# Substitutions in a nanobody designed against a Shewanella glutaredoxin domain-containing protein

Target sequence: MKEDNVKKIFILCVLFAIYQNWPLFPKKYDQTNEVVLYATDWCGYCEKARVFFDKNNIAYTEFDIEKSAEGRRRYENLGGDSIPLLDINGSIIRGYNERKMAQQLYEKR

Starting nanobody, numbered sequentially along its chain: EVQLVESGGGVVQPGGSLRLSCVASRITVSDRFMAWYRQTPGNQRDWLATILPRGGTYYADSVKGRFTVSRDNAKNTVYLQMNSLRPEDTALYYCRDSDEDYWGQGTLVTVSS

Structure prediction before any mutation:
């Protein structure tokens, strides 16, 4: 067997090993998420949502639905049936649900 | 303008119950965030409970399980049922239309030990 063929086999094995290990880093939440939080000052689960977003470095827009006419209008147009109400990339989450929130934030724009 | 008239306050023993009423005029209570607050002298008004237009209810931790907010749309009235009352519940109780930031005059609740 020619020495060049052994080198070609070795290079392919190295490339295959690199390919198999290419995504070695833990996945992170997508930093291009569009997140809107509809909340009030007195809402305990709203505070949990704020903490979740801050802890995970997720940018969000918050509307206080008692103090903001625009926020209230948007909230009512989305059904207005729970507090908090979250719009994550167009997906509406009614109430605090960390599993659903994480699902919509994972590797999405 | 919106008018909110609270009633049902009074003197009650610890462990007792009271039902507060808030009769609204010039608004429809089922279209508004209607809330109850209370205030002791020298302190800020404390939020207690809110009822949403679609009927959801929310409570401060200090009253959860003891107080219940409800409404009667036919009478345009919001209620606060207060059970297991304690001396620290002594306060002036206010009804609020949160959307327009209107307040009633308040009704006094005294829980005497």
């Amino acid at each position: 067997m020619k020495e060049d063929n052994v080198k070609k086999i070795f290079i392919l094995c190295v490339l295959f090993a690199i390919y198999q290990n290419w995504p070695l880093f833990p996945k992170k939440y997508d930093q291009t998420n569009e997140v809107v939080l509809y909340a009030t000052d007195w809402c305990g689960y709203c505070e949990k949502a704020r903490v979740f977003f801050d802890k995970n470095n997720i940018a969000y827009t918050e509307f206080d639905i008692e103090k903001s006419a625009e926020g209230r209008r948007r909230y009512e147009n989305l059904g207005g049936d729970s507090i908090p109400l979250l719009d994550i990339n167009g997906s509406i989450i009614r109430g605090y649900n960390e599993r659903k929130m994480a699902q919509q934030l994972y590797e999405k724009r | 303008e919106v008018q909110l008239v609270e009633s049902g306050g009074g003197v009650v023993q610890p462990g007792g119950s009271l039902r507060l009423s808030c009769v609204a005029s010039r608004i429809t209570v089922s279209d508004r965030f209607m809330a109850w607050y209370r205030q002791t002298p020298g302190n800020q008004r404390d939020w207690l409970a809110t009822i949403l237009p679609r009927g959801g209810t929310y409570y401060a931790d200090s009253v959860k399980g003891r107080f219940t907010v409800s409404r009667d749309n036919a009478k345009n009235t919001v209620y606060l049922q207060m059970n297991s009352l304690r001396p620290e519940d002594t306060a002036l109780y206010y009804c609020r239309d949160s959307d327009e930031d209107y307040w009633g005059q308040g009704t006094l609740v005294t829980v005497s030990s």

All structures were computed, and all binding outcomes were predicted from the modelled interfaces rather than measured.

## Round 1: T50W

T50W replaced a CDR2 threonine that rested against target W42. Introducing it was predicted to weaken binding greatly. The variant had no reliable pose, possibly because a second indole could not fit beside the target's tryptophan. The starting design remained the template.

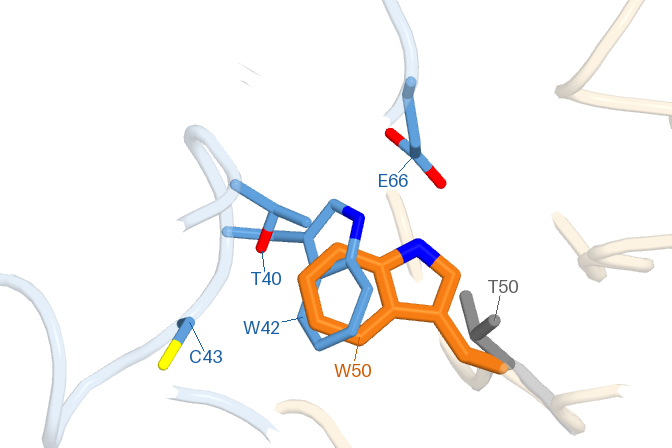
T50W overlaid on the template's pose near target T40, W42, C43 and E66, with the old side chain gray, the new one orange and target residues blue. The close-ups each come from a single predicted structure, whose polar contacts are dashed; the text follows the consensus of the predictions, so the two can differ.

## Round 2: T50F

T50F put a phenyl ring in place of the same threonine next to target W42. The predicted result was much poorer binding, with no dependable placement on the target. Both aromatic replacements were discarded, and together they suggested that this position had little spare room.

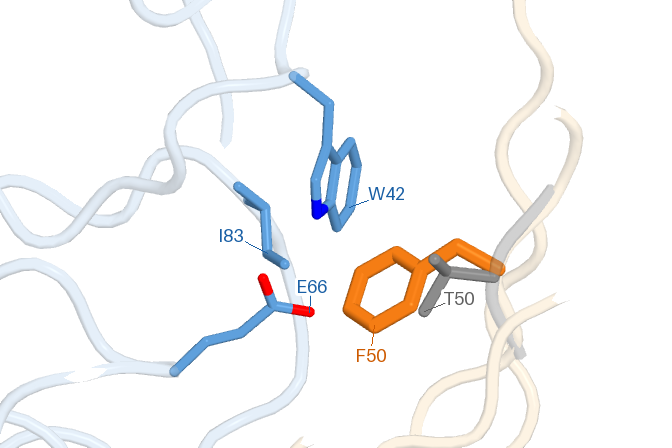
T50F overlaid on the template's pose, with target W42, E66 and I83.

## Round 3: R54G

R54G removed a CDR2 arginine that lay against target G79 and D81 and hydrogen-bonded to the G79 backbone. The computed verdict was a large loss, and the binding geometry became uncertain. The long, positive side chain had probably helped hold the binder near the acidic D81, which glycine could not do.

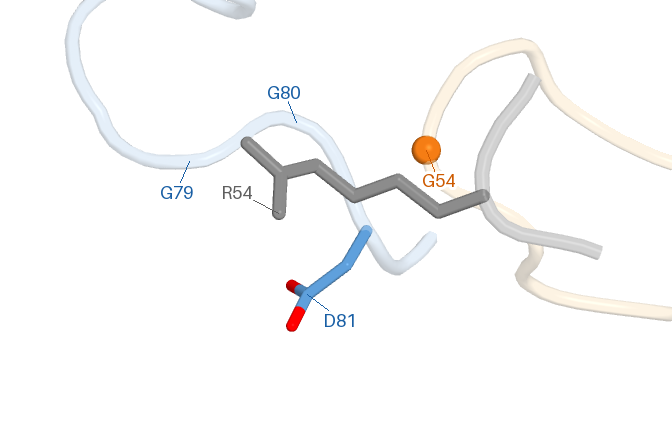
R54G, with target G79, G80 and D81.

## Round 4: Y58K

Y58K altered a CDR2 tyrosine that contacted target W42 and I83 and formed a hydrogen bond to the I83 backbone. The variant was predicted to bind far worse and could not be placed reliably. A flexible, charged lysine was presumably a poor stand-in for a flat ring against these hydrophobic residues.

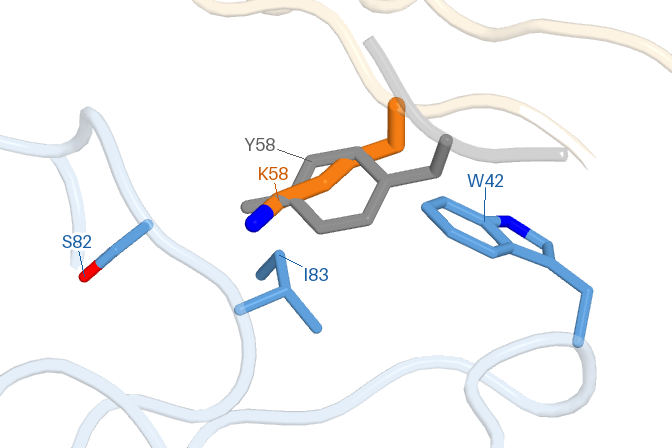
Y58K, with target W42, S82 and I83.

## Round 5: S98D

S98D changed a CDR3 serine that touched and hydrogen-bonded to target E66. Engineered into the template, it was predicted to loosen binding sharply. No trustworthy pose emerged. Aspartate normally cannot donate a side-chain hydrogen bond, and its negative charge would be expected to repel the glutamate.

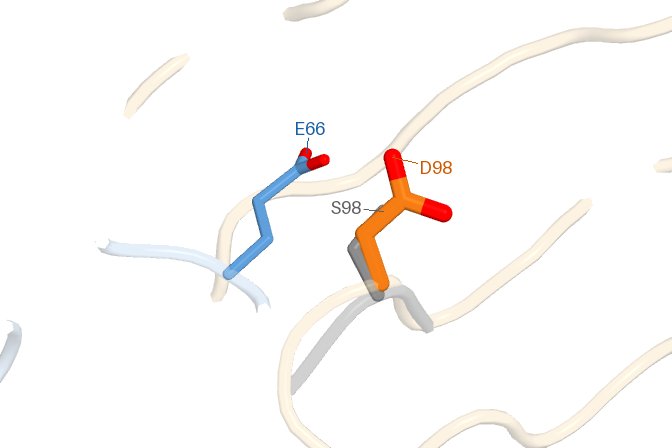
S98D overlaid on the template's pose, with target E66.

## Round 6: Y58S

Y58S shortened the tyrosine that met target W42 and I83. With this substitution, predicted binding weakened greatly and the complex was poorly defined. Serine retained a hydroxyl but probably could neither reach the I83 backbone nor cover the hydrophobic surface. As with lysine, the missing ring was a plausible cause.

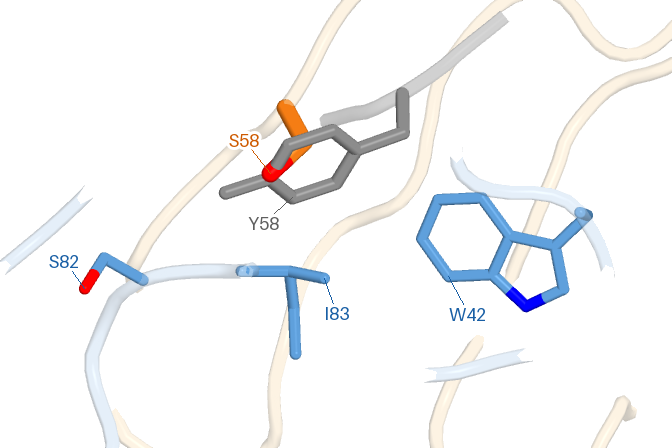
Y58S, with target W42, S82 and I83.

## Round 7: L52Y

L52Y enlarged a CDR2 leucine that sat against target I83. The outcome was much poorer predicted binding, without a credible pose. Leucine and isoleucine make a compact nonpolar pair, and the longer, more rigid and more polar tyrosine may have disrupted that fit.

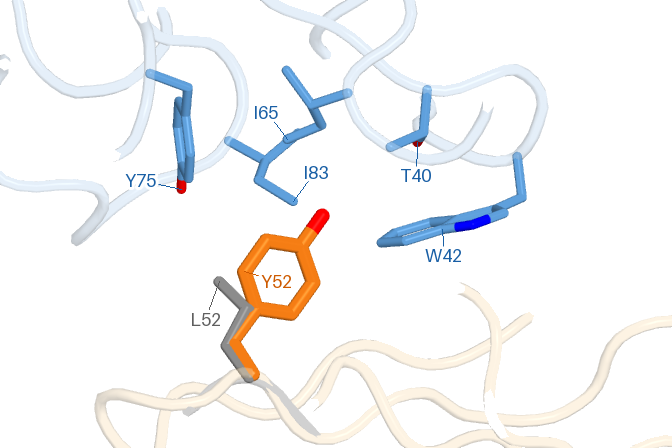
L52Y overlaid on the template's pose, with target T40, W42, I65, Y75 and I83.

## Round 8: S98A

S98A removed the hydroxyl from the serine that hydrogen-bonded to target E66. The prediction was a loss, though a milder one than for S98D. The pose was again uncertain. The difference was consistent with alanine forfeiting the hydrogen bond without adding charge repulsion.

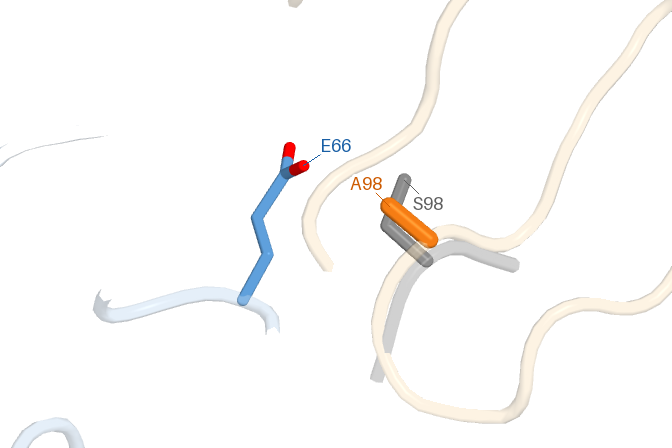
S98A, with target E66.

## Round 9: D31N+L52K+R54S

In the template for D31N+L52K+R54S, D31 of CDR1 only grazed target R72, L52 contacted target I83, and R54 engaged target G79 and D81. The variant was predicted to bind far worse, and its position on the target was unresolved. Placing a charge against I83 and shortening the arginine were both plausible causes, but the substitutions could not be judged separately.

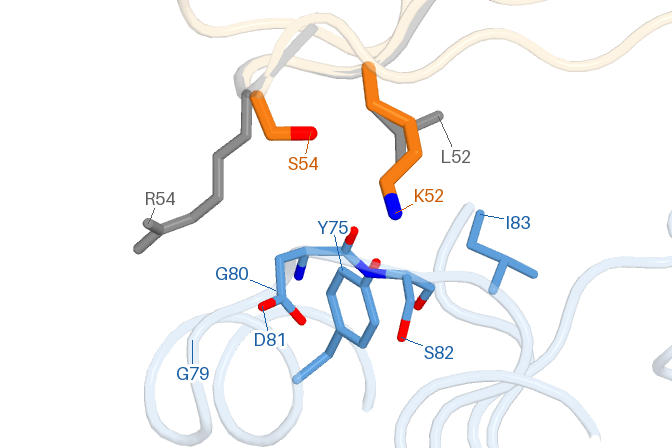
L52K and R54S overlaid on the template's pose, with target Y75, G79, G80, D81, S82 and I83.

## Round 10: S98L

S98L exchanged the serine bonded to target E66 for a branched hydrocarbon. In the model it loosened binding and left no dependable pose. Like alanine, leucine had no side-chain donor to offer the carboxylate, and added nonpolar surface apparently did not compensate. The starting design was still the template.

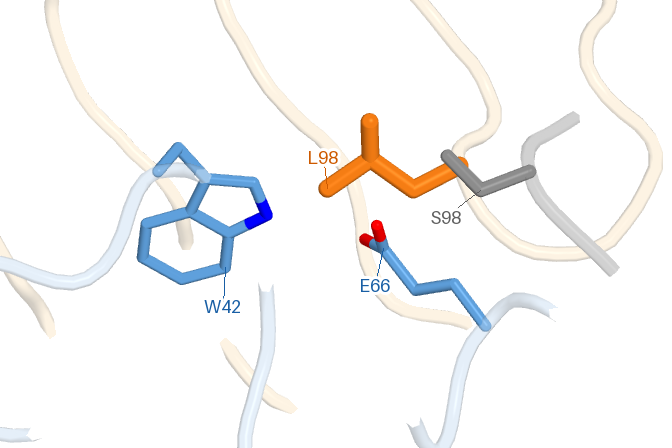
S98L, with target W42 and E66.

## Round 11: G56R

G56R added a side chain at a CDR2 glycine that had no consistent contact with the target. Its introduction was predicted to improve binding. R56 lay against target D81, and binder Y58 gained a hydrogen bond to the D81 backbone, while binder R54 stopped packing against target G79. A long, positive side chain probably suited this acidic spot. The variant became the template.

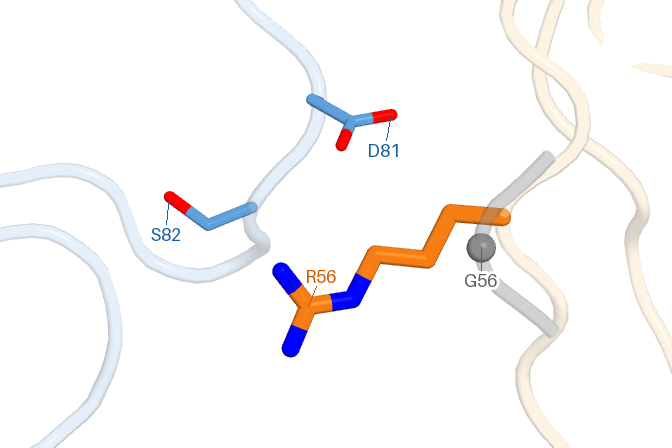
G56R, with target D81 and S82.

## Round 12: R54D+Y58I+S98H

R54D+Y58I+S98H altered the arginine at target G79 and D81, the tyrosine at target W42, D81 and I83, and the serine at target E66. The net prediction was much poorer binding, with no reliable pose. An acid near D81, loss of the tyrosine ring and a bulkier neighbor for E66 could each have contributed. The G56R template was kept.

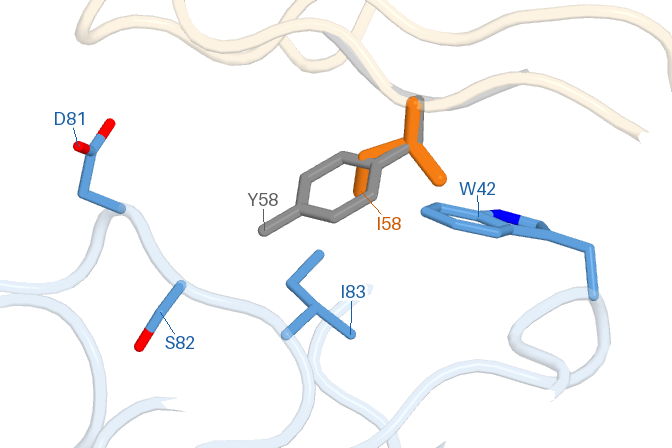
Y58I overlaid on the template's pose, with target W42, D81, S82 and I83.

## Round 13: D31G+R32I+F33Y

D31G+R32I+F33Y rewrote part of CDR1, where D31 and R32 only brushed target R72 and F33 contacted target I65, E66, R72 and I83. The computed call was a large loss, and no convincing arrangement was found. A new hydroxyl may have fitted badly in the surroundings of F33, but the other substitutions could also have reshaped the loop.

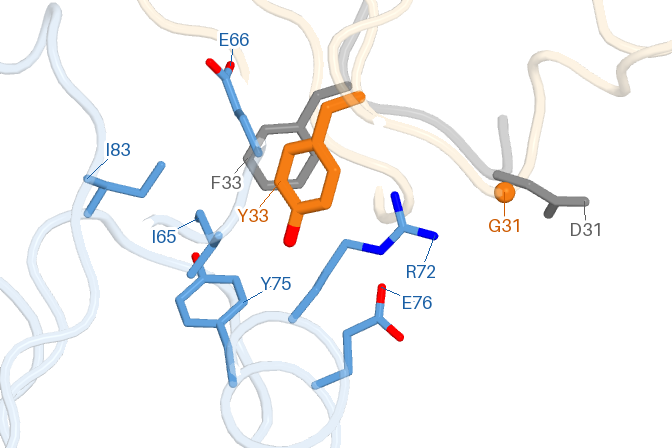
F33Y and D31G, with target I65, E66, R72, Y75, E76 and I83.

## Round 14: L52D

L52D replaced a leucine that now touched both target D81 and I83. This variant was predicted to bind far worse and lacked a well-defined pose. Aspartate would have set a negative charge beside both an acid and a nonpolar side chain. Taken with L52Y, the result suggested a preference for a medium-sized aliphatic residue.

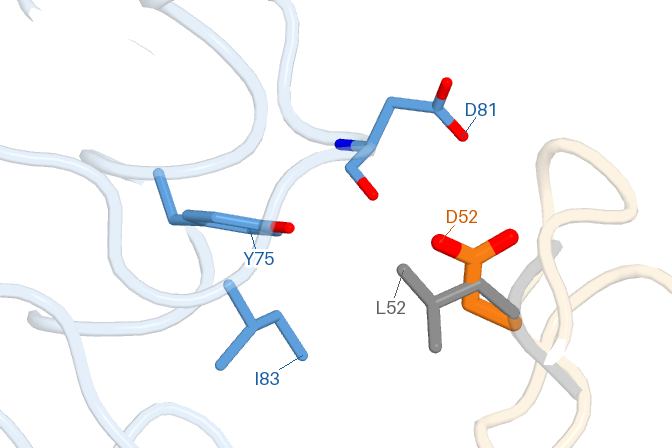
L52D overlaid on the template's pose, with target Y75, D81 and I83.

## Round 15: R56Y

R56Y exchanged the arginine lying against target D81 for an aromatic residue. Built into the template, it loosened predicted binding. Y56 still touched D81, but binder F33 lost target I83, binder L52 lost D81, and binder Y58 lost its hydrogen bond to the D81 backbone. Contact alone seemed insufficient, and arginine's charge or flexibility probably mattered. R56 was retained.

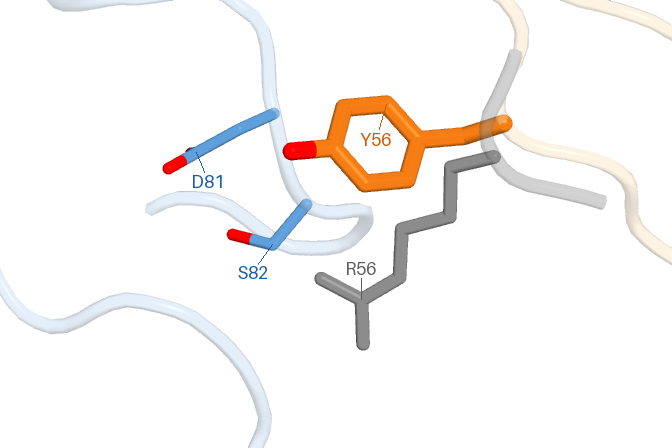
R56Y, with target D81 and S82.

## Round 16: D99Y

D99Y replaced a CDR3 aspartate that formed a salt bridge with target R72. With the substitution in place, binding was predicted to improve. Y99 packed against R72, perhaps because an aromatic face can pair favorably with arginine while costing less to desolvate than a carboxylate.

The rest of the interface also shifted, which may have contributed. Binder F33 traded target R72 for W42, binder L52 traded target D81 and I83 for S82, and binder R56 gained a hydrogen bond to the D81 backbone. The G56R+D99Y design became the template.

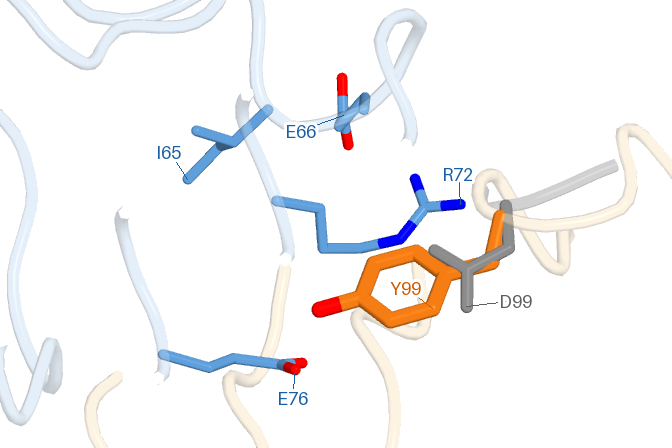
D99Y, with target I65, E66, R72 and E76.

## Round 17: R54K

R54K changed an arginine whose remaining contact was with target D81. On balance, predicted binding was unaffected. K54 touched D81 as arginine had. Given the earlier result with glycine, a long, positive side chain appeared to matter more than the guanidinium group itself. The template kept R54.

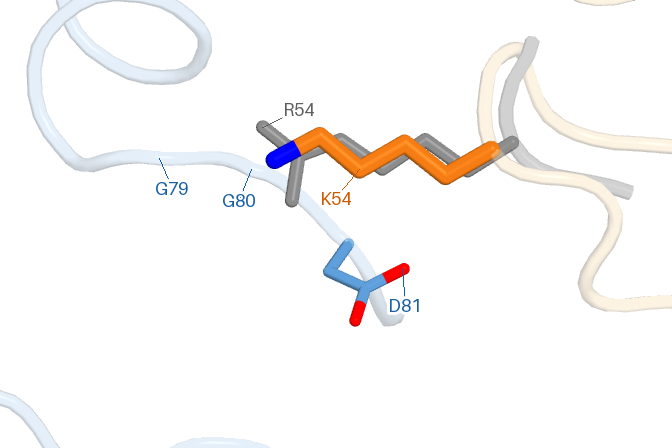
R54K, with target G79, G80 and D81.

## Round 18: P53R

P53R replaced a CDR2 proline that made no persistent target contact. The computed call was essentially no change. R53 reached target E76 and formed a salt bridge, while binder L52 regained target I83 and binder F33 lost target W42. The contacts did not explain why the new ion pair brought no benefit. The template was unchanged.

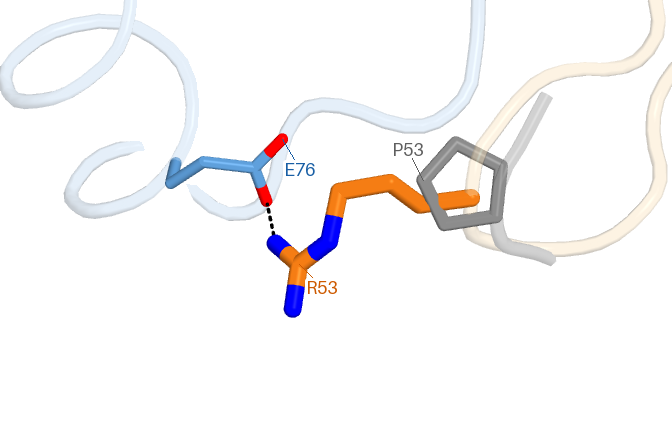
P53R, with target E76.

## Round 19: P53R+S98N+E100D

P53R+S98N+E100D changed the serine hydrogen-bonded to target E66, along with a CDR2 proline and a CDR3 glutamate that both lacked steady target contacts. The variant was predicted to bind better and became the template. R53 again formed a salt bridge with target E76, N98 kept the hydrogen bond to E66, and D100 made no lasting contact. Binder L52 gained target W42 and lost S82, while binder F33 lost W42.

Asparagine's amide can donate a hydrogen bond, which probably explained its tolerance at position 98. Because P53R alone had been neutral, the gain seemed to require S98N, E100D or some combination of the substitutions, and none could be credited individually.

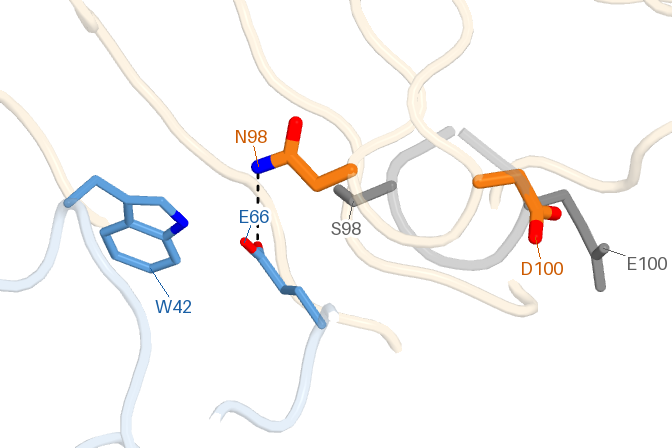
S98N and E100D, with target W42 and E66.

## Final design and target preferences

The best design carried P53R+G56R+S98N+D99Y+E100D. It was predicted to bind far better than the starting nanobody, although its interface was modelled with only moderate confidence.

Final sequence: EVQLVESGGGVVQPGGSLRLSCVASRITVSDRFMAWYRQTPGNQRDWLATILRRGRTYYADSVKGRFTVSRDNAKNTVYLQMNSLRPEDTALYYCRDNYDDYWGQGTLVTVSS

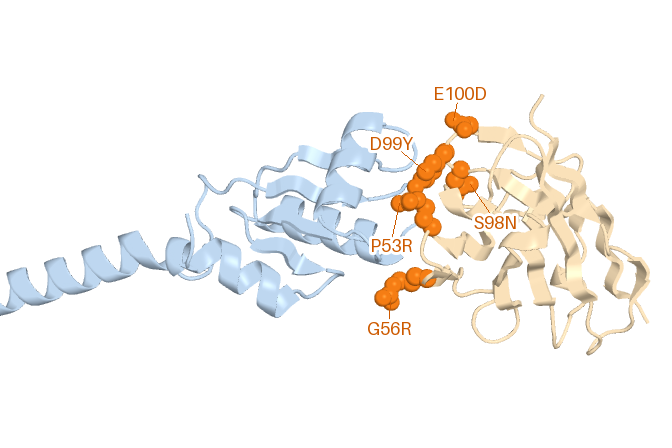
The whole final complex, with the target pale blue, the binder pale orange and the side chains that differ from the start as orange spheres.

The predictions favored close hydrophobic packing on the target's loop residues W42, I65 and I83, supplied by binder F33, W47, T50, L52 and Y58. They favored a small residue at position 50, leucine at 52, and tyrosine at 58, which also hydrogen-bonded to the I83 backbone. F33 was changed only in combination and framework W47 was never varied, so their requirements were less certain.

Around this core, the models favored long, positive side chains facing target D81: arginine or lysine at 54, and arginine at 56, which formed a salt bridge with D81 in the final complex. Target E66 was best matched by a small, neutral hydrogen-bond donor at 98, either serine or asparagine. Target R72, on a helix, was better served by tyrosine at 99 than by aspartate. Arginine at 53 paired with target E76 but offered no predicted advantage alone.

The changes to avoid, according to the predictions, were aromatic bulk at 50, tyrosine or aspartate at 52, loss of the side chain at 54, tyrosine in place of arginine at 56, loss of the ring at 58, and acidic or nonpolar residues at 98.